The target was a DUF4258 domain-containing protein from a Chitinophagaceae bacterium.

Target sequence: MSSPNNKPDDFNRSATHIIYSKHAHCRMDCRYINEEEVKEILTNGKVNKSKIETDNRGTTFPVEGITQGHHLRIVFAPKGDDAVEVVTCIDLDRDWPCHCN

Starting minibinder: NQKKKLSAEISRYKRELYYDREDLRRLRRRLASMSSPTSPAAIATIAAIRNLIAFIEHTEQELLRAIAKFQQ

Modelled complex:
């Protein structure tokens, strides 16, 4: 019987390199999420374990928290030893239309 | 080298789609829970849903293009 504890539930929260795709930046801009908020969530947010996903290239970790009065979910994908990539950013309390290409 | 870049791109699109589809479900549930379909909150949620659907469709097209190139 495989153990639920084999599913990773943490990652390097001290990574010094945050990789933002053009897509991620666009989502941040239209939702008024700045890089300081992303860094705050990376360091101090709480992983939403029910939304962790694993594929053949690794695991994605949705991290949630409140920063600057906004309740955010930032989805991180670890990229090697000292970097994380931002997959997407969501404002959980506001529904902002985004026009990203 | 092109296949490596395409493989990473495909993975990125699939990850984005997973979380965007989850977000679309959340927005649809939020809209369904609203008592007034014409309130400013409902109008904002409808606009967010419309934009997210268009965004998902665009990402799906990019994913299909990347997969086709990878298989060449």
């Amino acid at each position: 019987m495989s153990s639920p504890n084999n599913k990773p539930d943490d990652f390097n929260r001290s990574a010094t390199h945050i990789i933002y795709s053009k897509h991620a930046h666009c989502r941040m801009d239209c939702r008024y999420i700045n890089e300081e908020e992303v860094k705050e969530i990376l360091t101090n947010g709480k992983v939403n374990k029910s939304k962790i996903e694993t594929d053949n290239r690794g695991t994605t970790f949705p991290v949630e928290g409140i920063t600057q009065g906004h309740h955010l979910r930032i989805v991180f994908a670890p990229k090697g030893d000292d970097a994380v990539e931002v997959v997407t950013c969501i404002d959980l309390d506001r529904d902002w239309p985004c026009h990203c290409n | 080298n092109q296949k490596k870049k395409l493989s990473a791109e495909i993975s990125r699109y699939k990850r984005e789609l997973y979380y965007d589809r989850e977000d679309l479900r959340r927005l649809r549930r939020r809209l369904a829970s609203m008592s007034s379909p014409t309130s400013p909150a409902a109008i904002a949620t409808i606009a967010a849903i419309r934009n997210l659907i268009a965004f998902i469709e665009h990402t799906e097209q990019e994913l299909l293009r990347a997969i086709a190139k990878f298989q060449q």

All structures and binding outcomes described here were computed, and none was measured in an assay.

The first mutant was Arg12→Ile, in the binder's first helix, where the arginine formed a salt bridge with target Glu85. Predicted binding was essentially unchanged, and the starting design remained the baseline. Ile12 only grazed Glu85, while binder Glu16 gained a contact with target Val87. The salt bridge was probably dispensable, or else the new contact offset its loss.

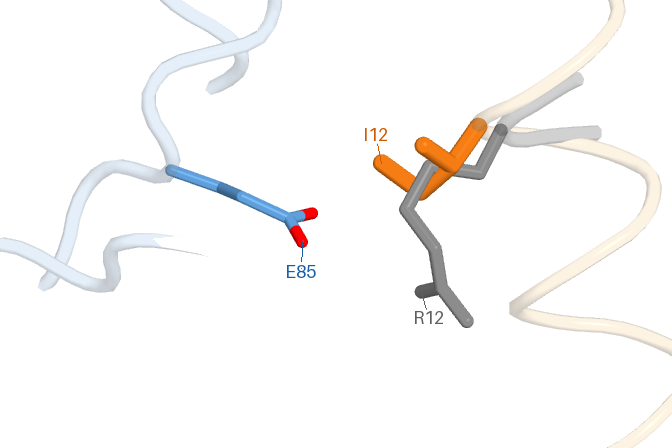
Arg12→Ile beside target Glu85, with the old side chain in gray, the new one in orange and target residues in blue. Each close-up shows one of several predicted models, with close polar atoms joined by dashes; only those that persist from model to model count as bonds in the text.

Ala48→Asp changed a second-helix residue that rested against target Asp95. Predicted affinity decreased sharply. The mutant could not be placed on the target with confidence, so its contacts were unknown, but a carboxylate brought so close to Asp95 would probably be repelled.

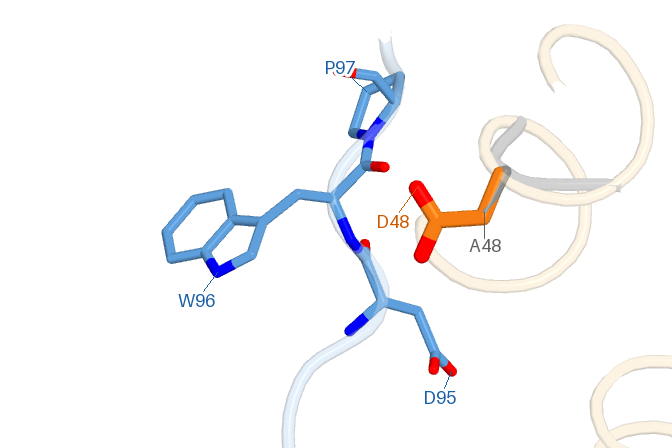
Ala48→Asp laid onto the baseline pose, with target Asp95, Trp96 and Pro97.

Ala48→Leu replaced the same methyl group, next to target Asp95, with a larger hydrophobic side chain. This swap was expected to reduce affinity, though less severely than aspartate. Again there was no reliable pose. Since leucine is uncharged, the two mutants together suggested that space here was tight and that negative charge added a further penalty.

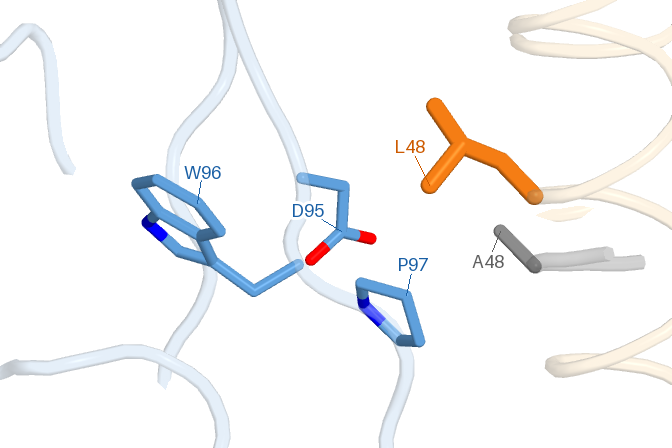
Ala48→Leu with target Asp95, Trp96 and Pro97.

In the first helix, Asp23→Tyr altered a residue that lay against target Ile90. The swap was predicted to be strongly deleterious. No dependable binding arrangement emerged, leaving the cause uncertain. The ring may have been too bulky, and the swap also removed a negative charge from the vicinity of target Arg27 and Arg31.

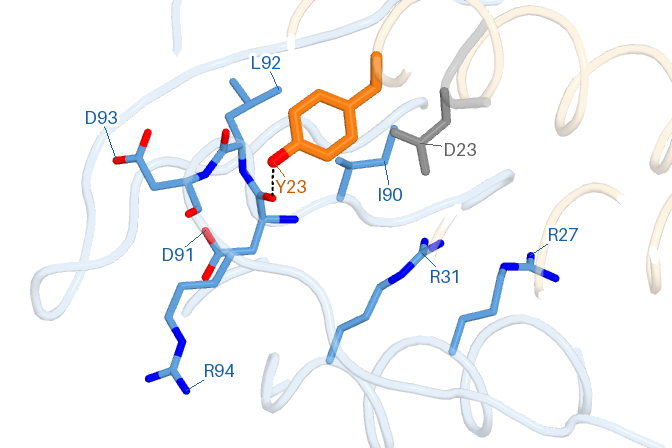
Asp23→Tyr with target Arg27, Arg31 and the stretch from Ile90 to Arg94.

Next came Phe55→Met in the second helix, where the aromatic ring touched target His23, Arg27 and Cys100. Predicted affinity increased, and this mutant became the baseline. Met55 kept Arg27 and Cys100, gave up His23 and reached Cys98, which binder Asn51 now touched as well. A flexible thioether side chain probably fitted the cysteine-bearing loop better than a rigid ring did.

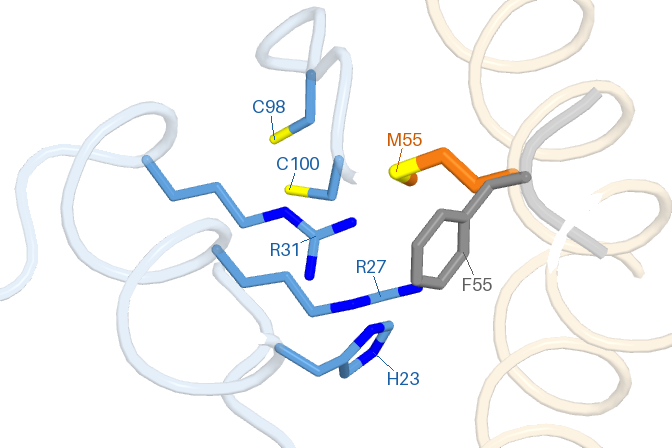
Phe55→Met with target His23, Arg27, Arg31, Cys98 and Cys100.

Arg15→Glu reversed the charge of a first-helix residue that formed a salt bridge with target Asp55 and leaned on Thr60. Predicted binding was greatly reduced. Glu15 still touched Thr60, but the salt bridge was gone. A new hydrogen bond from binder Glu16 to target His23 and a contact from binder Asn51 to target His99 did not compensate. Turning an attraction to Asp55 into a repulsion was the likely cause.

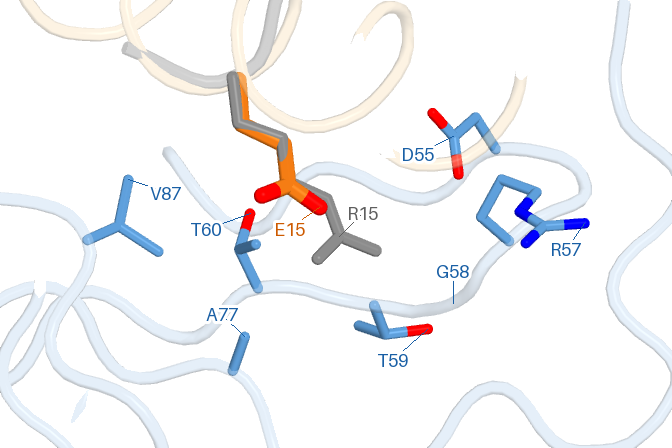
Arg15→Glu with nearby target residues, including Asp55, Arg57 and Thr60.

Ala48→Asp was then tested on the baseline carrying Met55, again replacing the alanine that sat against target Asp95. The swap was expected to reduce affinity substantially. As before, the pose was uncertain. Methionine two helical turns away apparently did nothing to relieve the presumed crowding and charge repulsion.

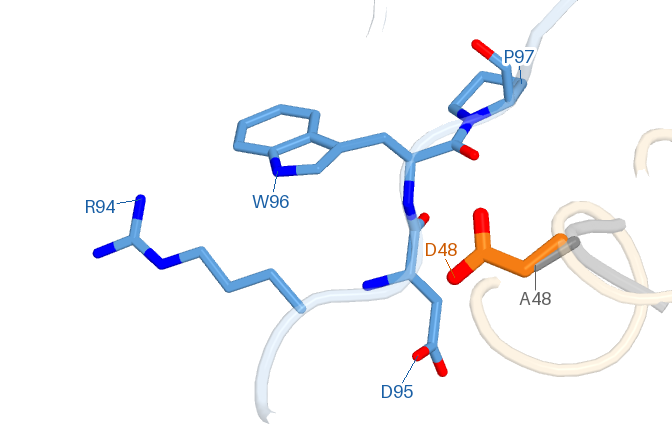
Ala48→Asp superimposed on the baseline pose, with target Arg94, Asp95, Trp96 and Pro97.

Met55→Ile exchanged one hydrophobic side chain for another at the binder position that contacted target Arg27, Cys98 and Cys100. Predicted affinity decreased, so methionine stayed. Ile55 made only marginal contact with those residues. Isoleucine is shorter and branches near the backbone, and taken with the phenylalanine result, this suggested that the site needed both reach and flexibility.

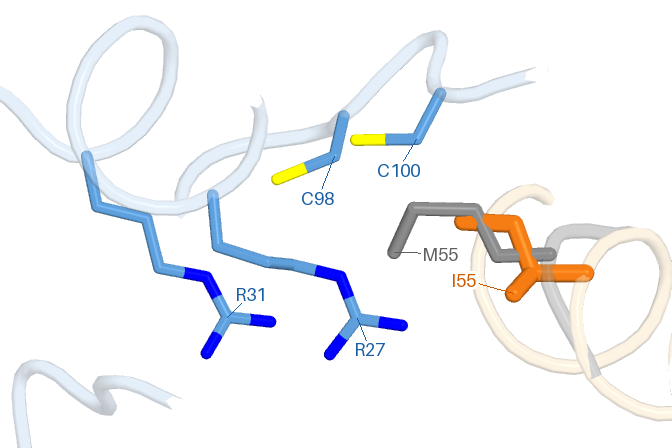
Met55→Ile with target Arg27, Arg31, Cys98 and Cys100.

Glu16→Arg put a long, positive side chain in place of the first-helix glutamate that rested on target His23. A large decrease in affinity was predicted. The mutant had no trustworthy pose from which to read contacts. Extra bulk, or positive charge near target His23 and Arg27, could have been responsible.

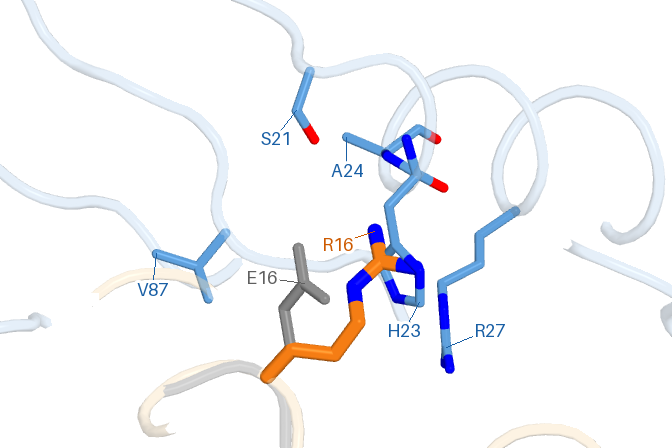
Glu16→Arg laid onto the baseline pose, with target Ser21, His23, Ala24, Arg27 and Val87.

Glu16→Ala trimmed that same neighbor of target His23 to a methyl group. This was predicted to be deleterious. Ala16 lost His23 and only brushed target Val87. Binder Tyr19 gained a contact with target Thr88, while binder Arg30 lost a hydrogen bond to the backbone of target Asp93. Alanine was probably too small to replace what glutamate offered His23.

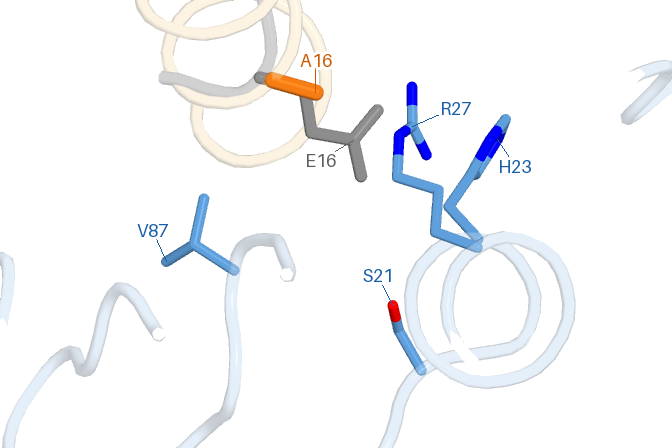
Glu16→Ala with target Ser21, His23, Arg27 and Val87.

Glu16→Asp kept the charge facing target His23 but shortened the side chain by a methylene. Predicted binding was reduced, and Glu16 was retained. Asp16 still touched His23, yet binder Arg30 lost its hydrogen bond to the target Asp93 backbone and binder Asn51 lost contact with target Cys98. The shorter residue may have shifted how the binder sat, and it is also less favorable in a helix. Across these swaps, both the length and the charge of glutamate appeared to matter.

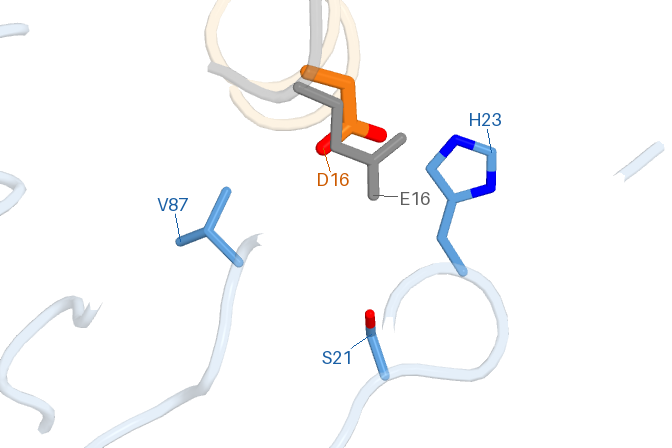
Glu16→Asp with target Ser21, His23 and Val87.

Farther along the first helix came Arg30→Lys. The arginine hydrogen-bonded to the backbone of target Leu92 and Asp93, lay against Asp93 and Asp95, and formed a salt bridge with Asp95. The swap was expected to enhance affinity, and Lys30 joined Met55 in the baseline. Lysine kept only the packing and salt bridge with Asp95. Binder Glu16 gained a hydrogen bond to target His23, but binder Asp23 lost a salt bridge with target Arg31, and binder Arg26 lost a hydrogen bond to the target Leu92 backbone. These contacts did not readily explain the gain, although the charge pairing with Asp95 seemed to be the part worth keeping.

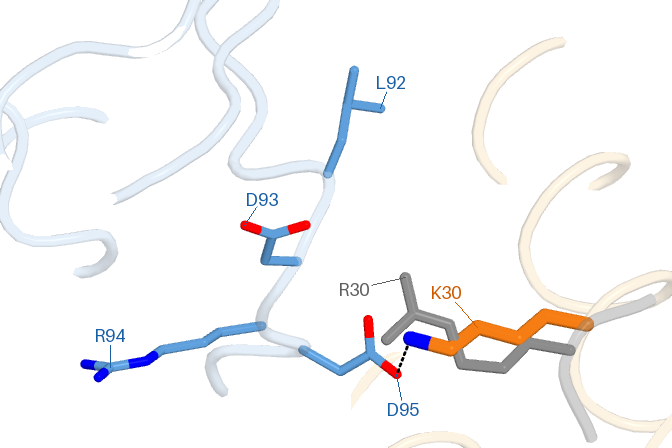
Arg30→Lys with target Leu92, Asp93, Arg94 and Asp95.

Tyr18→Phe removed the hydroxyl from a first-helix residue that both packed against target Glu53 and hydrogen-bonded to it. The swap was predicted to be neutral and was not carried forward. Phe18 kept the packing without the hydrogen bond, which suggested that the bond added little, perhaps because water could satisfy Glu53 equally well.

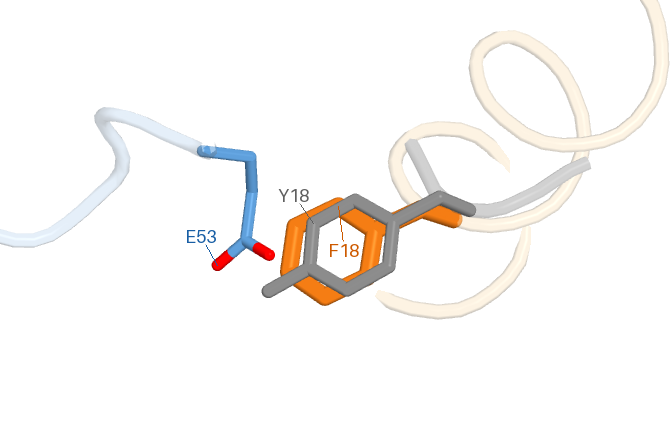
Tyr18→Phe beside target Glu53.

In the second helix, Asn51→Ser shortened a residue that touched target Pro97 and Cys98 and hydrogen-bonded to His99. Predicted binding was improved, and the baseline took on Ser51 alongside Lys30 and Met55. Serine nestled against Pro97, Cys98 and His99, with its hydrogen bond now going to the backbone of Cys98. The small hydroxyl side chain probably let this loop lie more snugly against the helix.

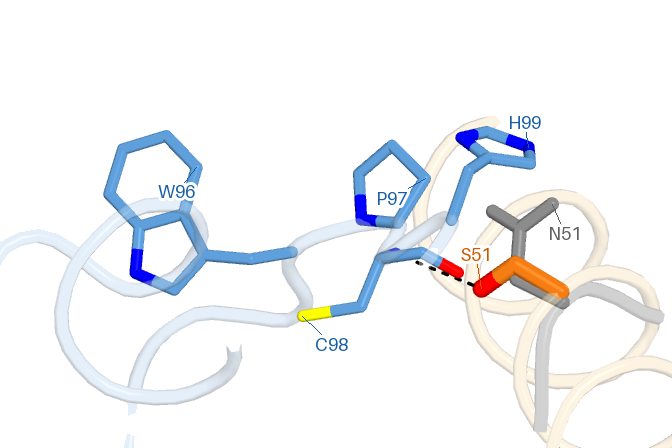
Asn51→Ser with target Trp96, Pro97, Cys98 and His99.

Tyr18→Phe was repeated on the baseline containing Ser51, where the tyrosine still packed on and hydrogen-bonded to target Glu53. Predicted affinity hardly moved, and tyrosine stayed. Phe18 once more preserved only the packing, supporting the inference that the hydroxyl was optional.

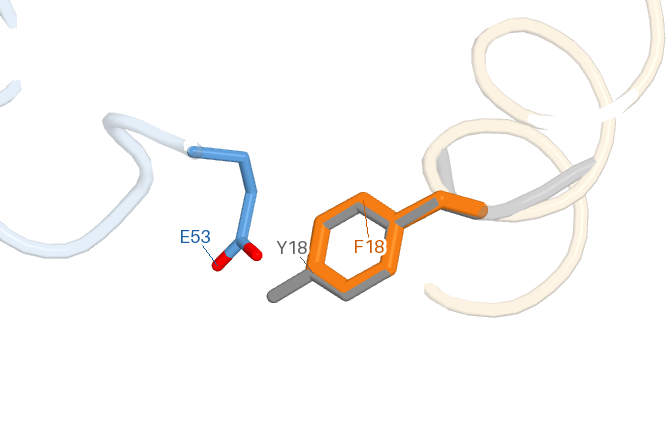
Tyr18→Phe in the Ser51 background, beside target Glu53.

Arg26→Leu replaced a first-helix residue that touched target Leu92 and sat near the like charge of target Arg73. Predicted binding was about the same, so the baseline was kept. Leu26 made no persistent contact with the target. Elsewhere, binder Asp23 gained a salt bridge with target Arg73, and binder Tyr19 and Leu27 gained contacts with target Thr88 and Asp95, respectively. Relief of the repulsion may have been canceled by the loss of the Leu92 contact.

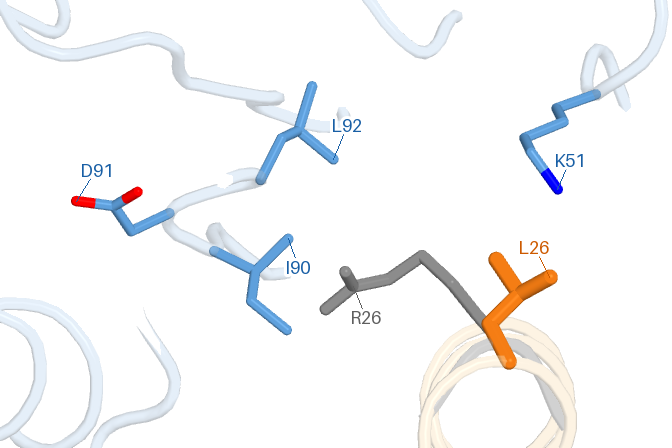
Arg26→Leu with target Lys51, Ile90, Asp91 and Leu92.

The best design overall carried Arg30→Lys + Asn51→Ser + Phe55→Met. Its predicted binding was greatly improved over the starting design, and its interface was modelled with confidence.

Final minibinder: NQKKKLSAEISRYKRELYYDREDLRRLRRKLASMSSPTSPAAIATIAAIRSLIAMIEHTEQELLRAIAKFQQ

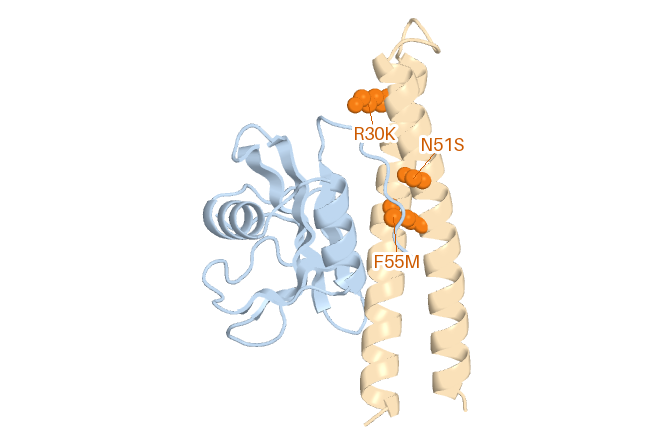
The whole final complex, with the target in pale blue, the binder in pale orange and side chains that differ from the start as orange spheres.

On the binder's first helix, the predictions favored matching the target's charges: arginine at position 15 for target Asp55, a full-length glutamate at 16 for target His23, and lysine over arginine at 30 for target Asp95. Aspartate was preferred to tyrosine at 23, beside target Ile90. Binder Tyr19 lay across target Glu53, Thr60, Pro62 and Val75, while binder Asp20 paired with target Arg27 and binder Glu22 with target Lys51 and Arg73. Those binder residues were never varied, so their importance was inferred from the structure alone. Positions 12, 18 and 26 tolerated the hydrophobic swaps tried, with no predicted gain.

On the second helix, the predictions favored a close fit to the target loop from Asp95 to Cys100: a small alanine at 48, a short polar serine at 51 to reach the Cys98 backbone, and a long, flexible methionine at 55 against Cys98 and Cys100. They argued against negative charge at binder positions 15 and 48, bulk at 23 and 48, a positive or shortened side chain at 16, and a rigid ring or short branched side chain at 55.